# Side-chain swaps in a minibinder against 1,4-dihydroxy-2-naphthoyl-CoA hydrolase

The target was a 1,4-dihydroxy-2-naphthoyl-CoA hydrolase from Planctomycetia, possibly a single domain of the protein. Its site comprised an exposed strand edge and an adjacent helical surface. Nothing was measured experimentally: all structures and binding effects were computational predictions.

Target sequence: MNKPDVFSVQRRVEFCETDAAGIVHFAAFFPWMESAEHALLRSLGISVLPRHRDDTKPLTWPRVSAQCDYLSAARFEDELTVDVSVRNIGRSSVTYRFTFRCGDRMLARGQVVSVCCELADHGKLTKAPIPDSIRDALSRFLDAPESPQDSPDQPSV

Starting 74-residue binder: GSIRIEGRLRPGDRVLRSTITANPDGTVDAVVTYIDADTGERKRARLIYDNPKSPRFYFDHFARLLYELYDPNQ

Structure prediction before any mutation:
């Protein structure tokens, strides 16, 4: 049984992300999650917006949902560790999880669902199955509950 | 597009959760759950953004929707 890889990025809270008392606005976590997701994808060689690097039909990853739970306040100049994992890989969707820490203090937990789409000529998006190479790369970070059926009364799919 | 807002946060409210959903009909629904500083009660603030011409949704747009529910420069 293999442990999933852990992906982490560091960031310092900047002044523009805080209110006058130096407390981070809860909305700031959404750009932070985007940055961390993109850093993971970049580390795997997965293009977020690849139009200028090859001639193949590019994939893009529009987000369809996001959430963040706030546990402790973050302050100007706090040094944050953002841990990124994959909770679920569907046929066309990926659910990412984010944990925001300052040292040992848990600040927030986030989740984003992104959908694999082909970006056609003229910018049209169509949902597409996740290519096997990308699925395999993301699977290294899959940290799902050991049994999705641990929830009573949930049917298997 | 149009924006509909139900409730807003005030200084001192404690935010518990923010949720943003892009619906198939092209609307975006943003919900913030919080503890009201005056009453201690759990409440929700909600924003519905309807822009049928913009099927994509960017994270910086998410942040702007949440700032509509609470302006940090008060």
């Amino acid at each position: 049984m293999n442990k999933p890889d852990v992906f982490s990025v560091q960031r310092r809270v900047e002044f523009c992300e805080t209110d006058a008392a130096g407390i981070v606005h809860f909305a700031a976590f959404f750009p932070w999650m985007e940055s961390a997701e993109h850093a993971l994808l970049r580390s795997l060689g997965i293009s977020v917006l690849p139009r200028h690097r090859d001639d193949t039909k590019p994939l893009t990853w529009p987000r369809v949902s996001a959430q963040c739970d706030y546990l402790s306040a973050a302050r100007f100049e706090d040094e944050l560790t953002v841990d990124v994992s994959v909770r679920n890989i569907g046929r066309s969707s990926v659910t990412y999880r984010f944990t925001f820490r300052c040292g040992d203090r848990m600040l927030a937990r986030g989740q984003v669902v992104s959908v694999c789409c082909e970006l056609a000529d003229h910018g049209k998006l169509t949902k597409a199955p996740i290519p096997d190479s990308i699925r395999d790369a993301l699977s290294r970070f899959l940290d799902a509950p050991e049994s999705p059926q641990d929830s009573p009364d949930q049917p298997s799919v | 597009g149009s924006i509909r807002i139900e409730g807003r946060l005030r200084p001192g409210d404690r935010v518990l959760r923010s949720t943003i959903t892009a619906n198939p009909d092209g609307t975006v629904d943003a919900v913030v759950t919080y503890i009201d500083a005056d009453t201690g009660e759990r409440k929700r603030a909600r924003l519905i953004y309807d822009n049928p011409k913009s099927p994509r949704f960017y994270f910086d747009h998410f942040a702007r929707l949440l700032y509509e529910l609470y302006d940090p420069n008060q």

The binder's second strand paired with target residues Val64 to Tyr70, while its helix covered target Phe26, Ala27, Phe30 and Pro31. Every swap was made in the binder, and each candidate was built from and compared with the running best, initially the starting design.

## The paired strands and the aromatic patch

Following Arg17Gln, Ala22Gly and Phe62Tyr, predicted binding was greatly reduced. Gln17 replaced a salt bridge to target Asp69 with a neutral hydrogen bond and touched target Gln67. Gly22 kept the backbone hydrogen bond to target Val64 but lost the packing there, and binder position 62 still made no lasting contact. The binder shifted. Losing the charge pair may have contributed, although it was not tested alone.

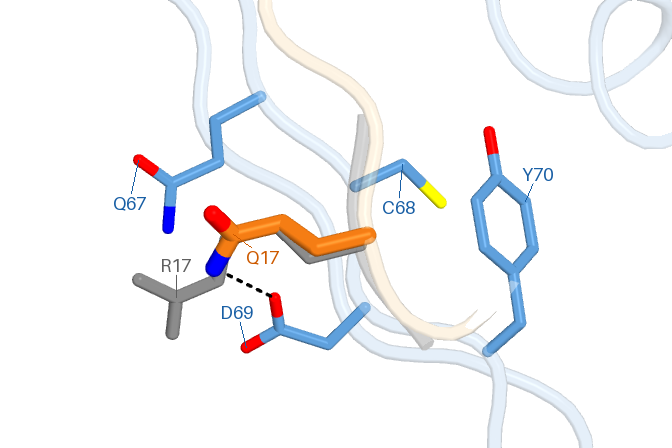
Arg17Gln near target Gln67 and Asp69, with the old side chain gray, the new one orange and target residues blue. These views use one predicted model apiece and draw its polar contacts as dashes; the text counts only contacts that most of the models share.

For Ile20Val with Ala22Gly, the model indicated essentially unaltered binding. The smaller Val20 still met target Phe30 and kept the backbone hydrogen bond to target Ala66. Gly22 again gave up only its packing against target Val64, so it was unlikely to explain the previous loss by itself.

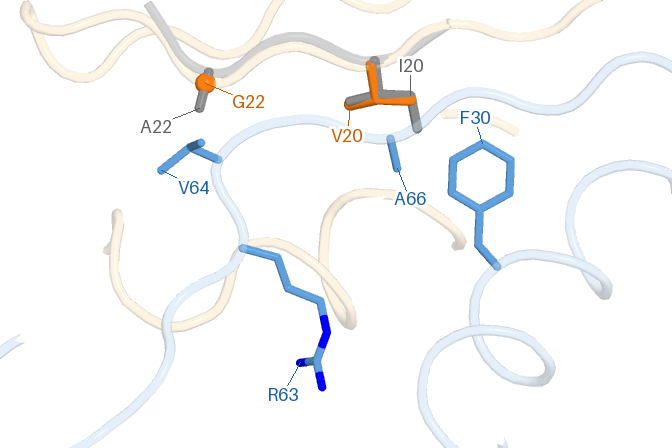
Ile20Val and Ala22Gly with target Phe30, Val64 and Ala66.

The Val15Leu, Val32Trp and Ala63Tyr variant was predicted to bind less strongly. Leu15 retained target Phe26 and Tyr70, Trp32 retained target Phe26, and Tyr63 reached target Phe30 as well as Pro31. Binder Phe59 lost target Glu34 and gained Ser65. All three side chains had grown, perhaps crowding a surface that already fitted closely.

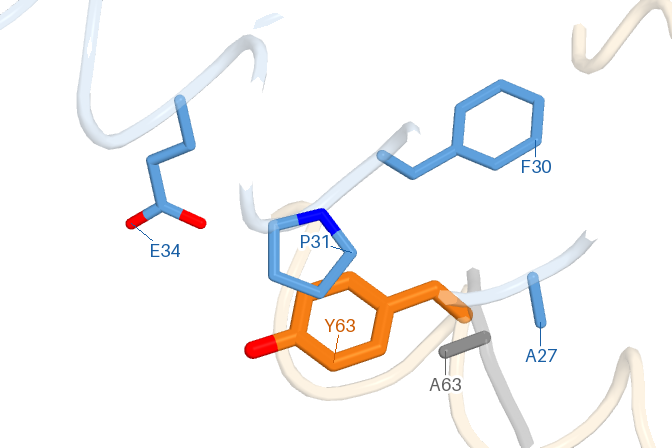
Ala63Tyr beside target Phe30 and Pro31.

Following Leu9Tyr, Val15Thr and Leu16Thr, computed binding fell sharply, and the binder could not be placed reliably. Binder Leu9 and Val15 had both rested against target Phe26, while Leu16 had paired through its backbone with target Tyr70. Hydroxyl groups may have suited this nonpolar patch poorly, but no new contacts could be assessed.

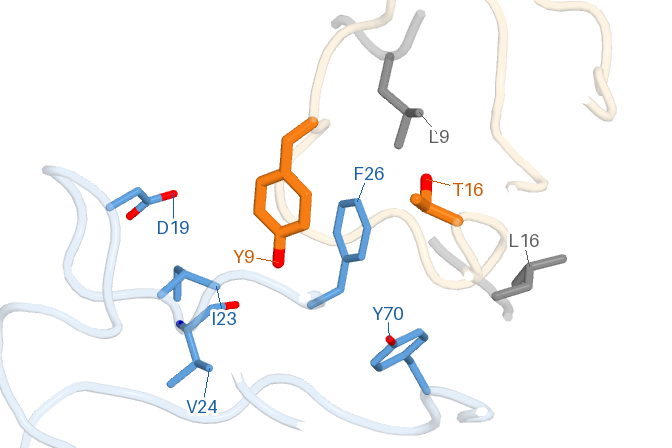
Leu9Tyr and Leu16Thr, laid onto the earlier design's pose, near target Phe26 and Tyr70.

Model output for Ser18Ala with Phe57Ala showed about the same binding. Ala18 lost the hydrogen bond to target Tyr70, but kept the backbone pairing with target Cys68 and touched target Phe26, Phe30 and Tyr70. Binder Phe57 had only grazed target Arg63. Neither the hydroxyl nor that ring appeared essential.

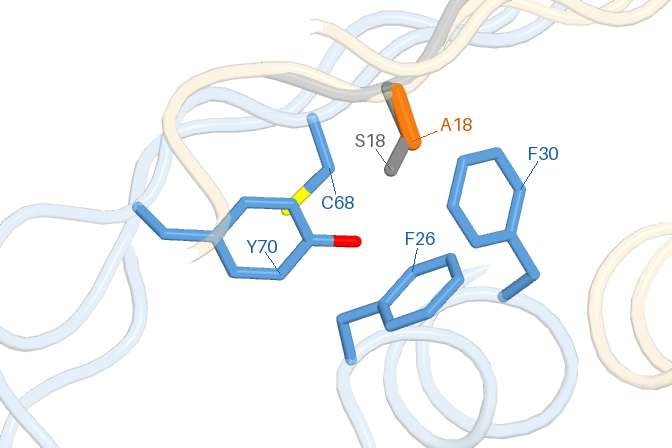
Ser18Ala among target Phe26, Phe30, Cys68 and Tyr70.

The Ala22Val and Val32Ile variant probably bound about as strongly, according to the prediction. Val22 preserved both the backbone bond and the packing with target Val64, and Ile32 stayed against target Phe26. These modest hydrophobic enlargements were accommodated but found no new partners.

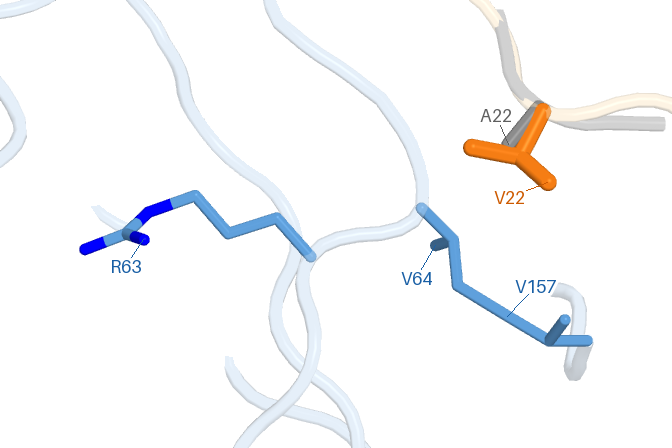
Ala22Val next to target Arg63 and Val64.

## The binder helix and the strand edge

Following Val15Pro and Phe62Trp, predicted binding was enhanced. Pro15 kept the contacts with target Phe26 and Tyr70. Whereas binder Phe62 had made no persistent contact, the larger indole of Trp62 reached target Arg63, Ser65 and Ala66. That added surface was a plausible cause, though proline might also have stiffened the start of the strand. Both swaps were carried forward in the new running best.

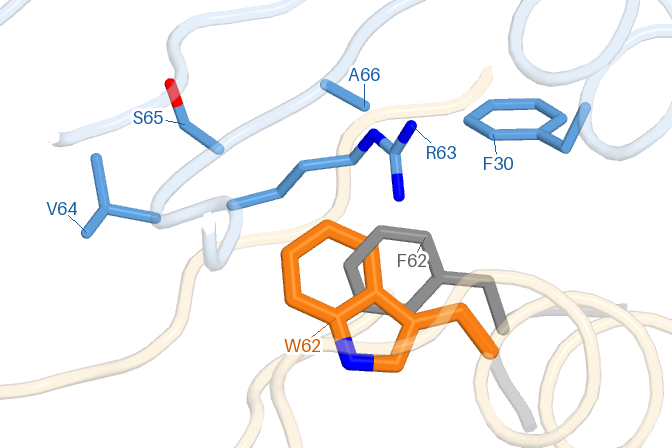
Phe62Trp alongside target Arg63, Ser65 and Ala66.

For Ile20Gln, Ala63Leu and Leu69Ile, the model indicated severely impaired binding. Gln20 still touched target Phe30, but brought a polar amide to its ring. Leu63 lost target Pro31, and Ile69 met target Leu125 and Thr126 as the binder moved. Binder Trp62 left target Ser65 and Ala66. The new contacts evidently did not compensate for the disturbed fit.

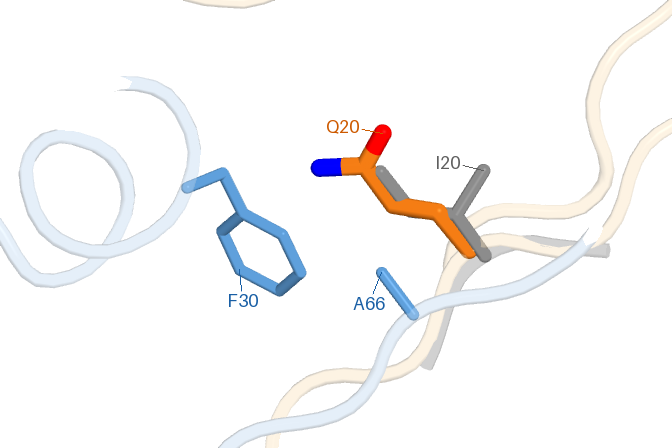
Ile20Gln with target Phe30 and Ala66.

The Arg17Lys and Asp60Ser variant was expected to bind about as strongly as the running best. Lys17 lay against target Gln67 and Asp69, retaining a positive charge but no salt bridge. Ser60 removed a negative charge from the vicinity of target Glu34. The two effects may have cancelled, or both may have been small.

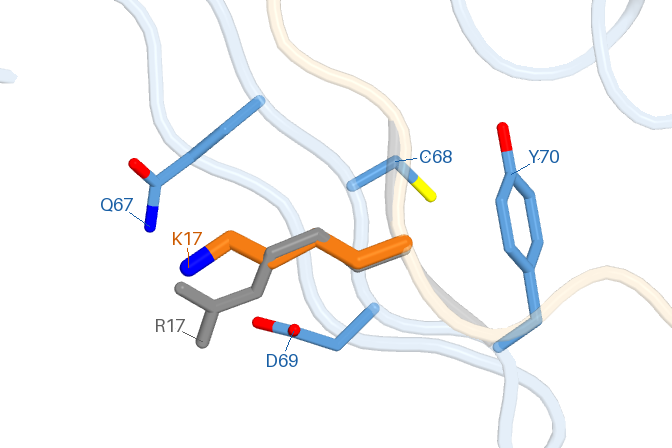
Arg17Lys near target Gln67 and Asp69.

Following Ile20Asn and Ala22Trp, modelled binding was much reduced. Both positions kept their backbone bonds, and Asn20 placed an amide against target Phe30. Trp22 spread over target Arg63 to Ala66, while binder Trp62 lost target Ser65 and Ala66. The tryptophans apparently competed for one surface, and the polar Asn20 may have added to the cost.

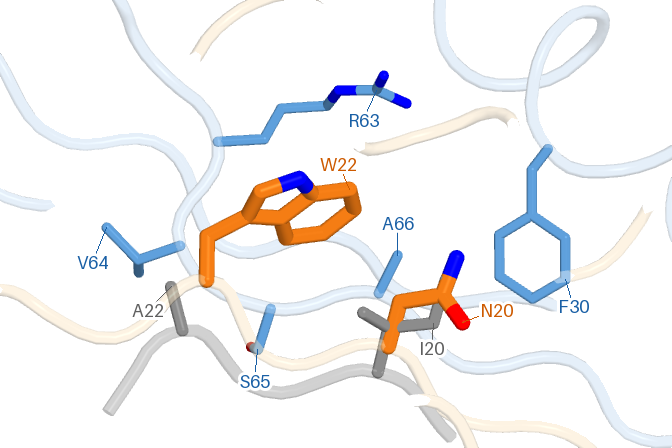
Ile20Asn and Ala22Trp with target Phe30 and the stretch from Arg63 to Ala66.

Model output for Arg17Lys, Ser18Thr and Ala63Ser pointed to little change in binding. This time Lys17 formed the salt bridge with target Asp69. Thr18 reproduced the serine's contacts, including the hydrogen bond to target Tyr70, and Ser63 remained against target Pro31. Each swap roughly preserved charge or size, which probably explained the tolerance.

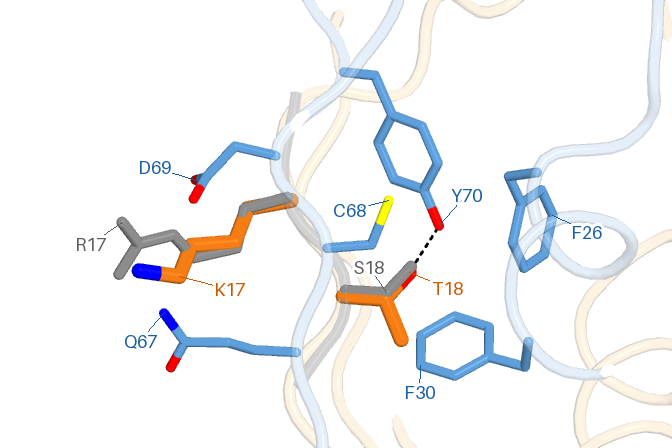
Ser18Thr and Arg17Lys with target Phe30, Cys68, Asp69 and Tyr70.

## Around target His25, Phe26 and Phe30

The Pro15Asp and Ile20Leu variant was predicted to bind far less strongly, with no dependable binding arrangement. Aspartate introduced a charge where proline had lain against target Phe26 and Tyr70, and burying a carboxylate there would be costly. Leucine's different branching might also have fitted target Phe30 poorly; the two effects were not separated.

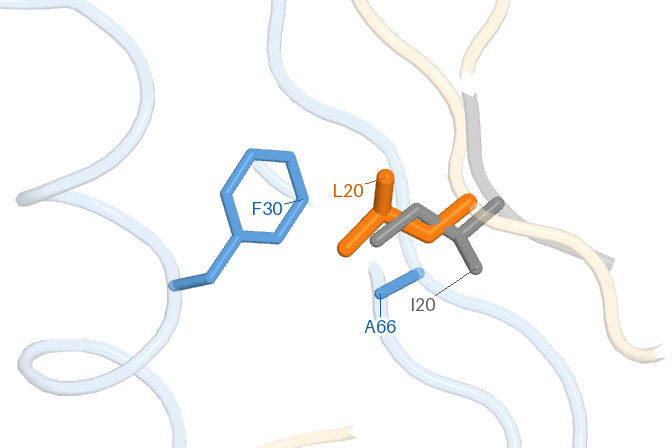
Ile20Leu near target Phe30 and Ala66.

Following Leu16Ile, Val32Ile and Tyr70His, computed binding was reduced. Ile16 kept the backbone bond to target Tyr70, Ile32 still met target Phe26, and binder His70 touched target His25 and Phe26 as the tyrosine had. The contacts did not explain the loss. Val32Ile had been tolerated earlier, which pointed tentatively to the other swaps.

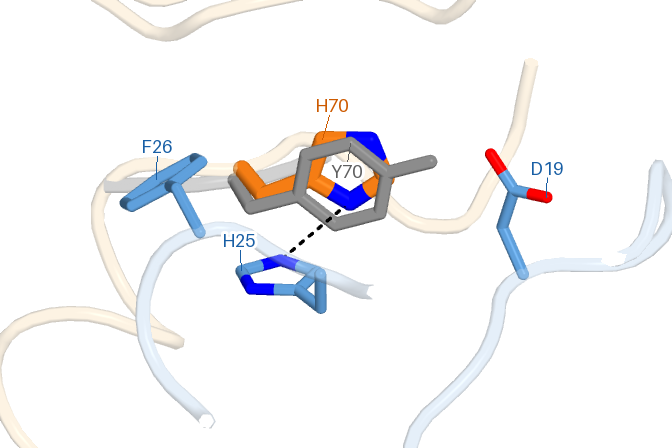
Tyr70His beside target His25 and Phe26.

For Ser18Ala with Tyr67Arg, the model indicated greatly impaired binding and gave no trustworthy placement. The swaps removed the hydroxyl bonded to target Tyr70 and the ring lying against target His25 and Ala27. Ser18Ala had been tolerated in another background, but without a reliable complex the cause remained unresolved.

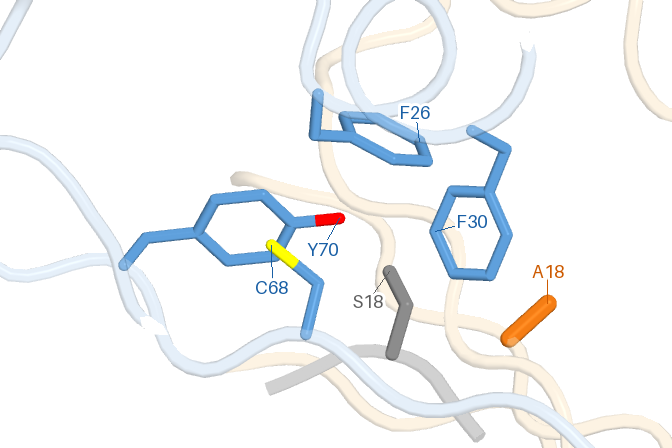
Ser18Ala, laid onto the earlier design's pose, among target Phe26, Phe30, Cys68 and Tyr70.

The Arg17Lys, Thr21Asn and Leu66Asp variant probably bound much less strongly, by the same computation. Lys17 held the salt bridge to target Asp69, and Asn21 gained a hydrogen bond to target Ser65. However, Asp66 lost the leucine's contacts with target Phe26, Ala27 and Phe30, and the binder shifted. Because Arg17Lys had twice been tolerated, a charge in this hydrophobic centre was the likeliest cause.

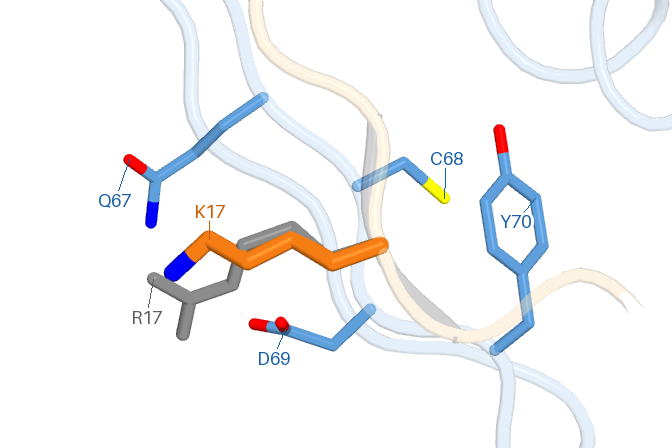
Arg17Lys with target Gln67 and Asp69.

## The helix-to-helix face and the central strand

Following Tyr58Thr, Phe59Leu and Tyr67Arg, predicted binding was enhanced. Thr58 lightly brushed target Glu34. Leu59 kept target Phe30, Glu34 and Arg63, including a backbone hydrogen bond to Glu34, and exchanged target Ala66 and Val112 for Met33. Arg67 retained target His25 and Ala27, showing that arginine could fit there in this context. Binder Ala63 gained target Ala27, and binder Asp60 no longer sat close to the like-charged target Glu34. The helix may have seated better, although no single swap could be credited. All three joined the running best.

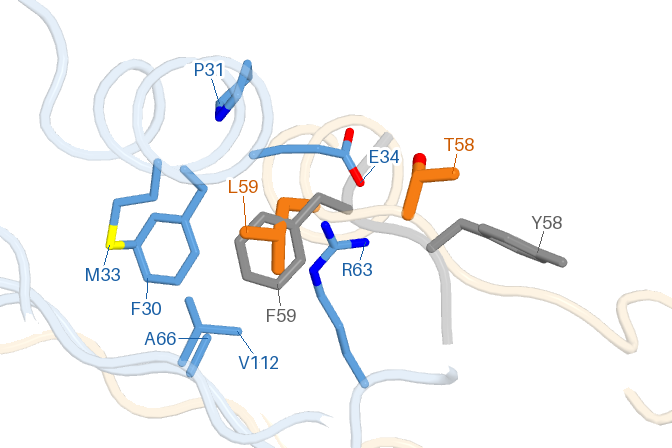
Phe59Leu and Tyr58Thr near target Phe30, Met33, Glu34 and Arg63.

Model output for Glu6Arg, Ser18Ala and Ile20Val showed essentially unchanged binding. Binder position 6 stayed out of regular contact with the target. Ala18 and Val20 kept their backbone bonds and their packing against target Phe30, though Ala18 lacked the hydrogen bond to target Tyr70. Since Ala18 and Arg67 coexisted here, their earlier poor showing probably depended on the rest of the binder.

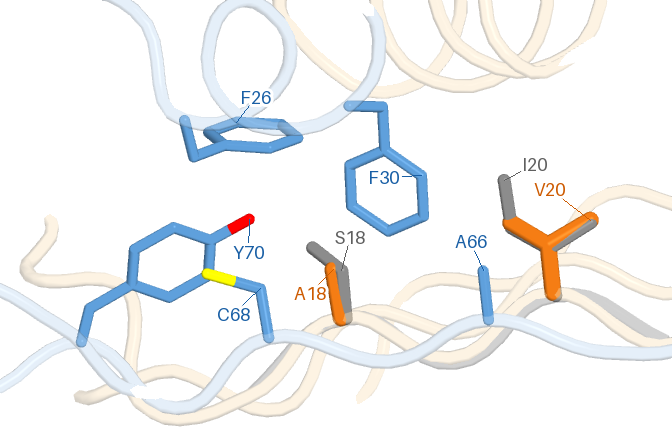
Ser18Ala and Ile20Val with target Phe30, Ala66, Cys68 and Tyr70.

The Ile20Gln and Thr21Ser variant was predicted to bind less strongly. Gln20 kept the backbone bond to target Ala66 but lost target Phe30, and binder Leu59 lost target Met33. Ser21, like the threonine, only skimmed target Val64 and Ser65. The loss of nonpolar packing at position 20 was therefore the more plausible explanation.

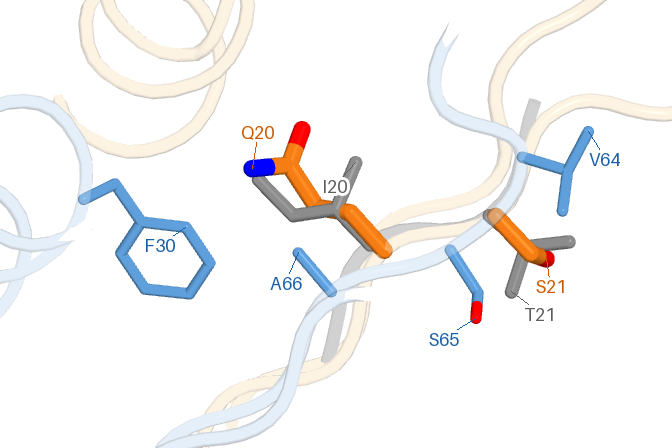
Ile20Gln and Thr21Ser near target Phe30, Val64, Ser65 and Ala66.

## The binding surface as a whole

The best design overall carried Val15Pro, Tyr58Thr, Phe59Leu, Phe62Trp and Tyr67Arg. It was predicted to bind more strongly than the starting design, and its interface was modelled with confidence.

Final binder sequence: GSIRIEGRLRPGDRPLRSTITANPDGTVDAVVTYIDADTGERKRARLIYDNPKSPRFTLDHWARLLRELYDPNQ

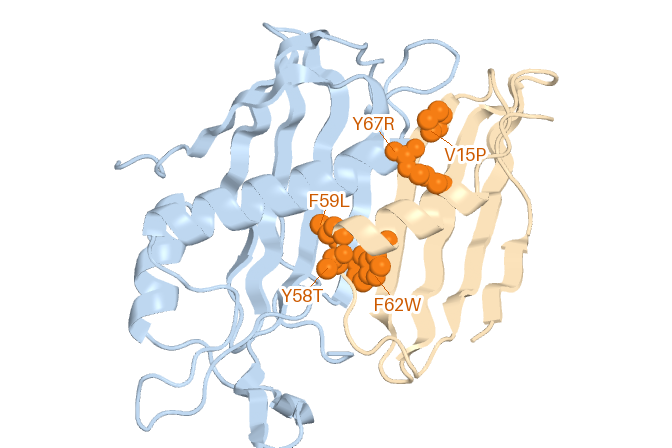
The final complex, with the target pale blue, the binder pale orange and side chains that differ from the start as orange spheres.

The predictions favored a binder strand paired through positions 16, 18, 20 and 22 with target Tyr70, Cys68, Ala66 and Val64, respectively. Along that strand, they favored proline or valine at 15, arginine or lysine at 17 opposite target Asp69, small residues at 18 and 22, and isoleucine or valine at 20 against target Phe30.

Around target Phe26 and Phe30, the favored design placed nonpolar side chains at binder positions 9, 32, 59 and 66, with leucine at 59 and 66. Binder Trp62 covered the target strand, a small residue at 63 faced target Pro31, and binder Arg67 and Tyr70 lay against target His25.

The predictions disfavored candidates with polar or charged residues at binder position 15, amides at 20, aspartate at 66, bulky residues at 63, or a tryptophan at 22 competing with Trp62. Because swaps were always made together, these preferences remained inferences. Extra contacts were of little predicted use when they came at the expense of the existing hydrophobic fit.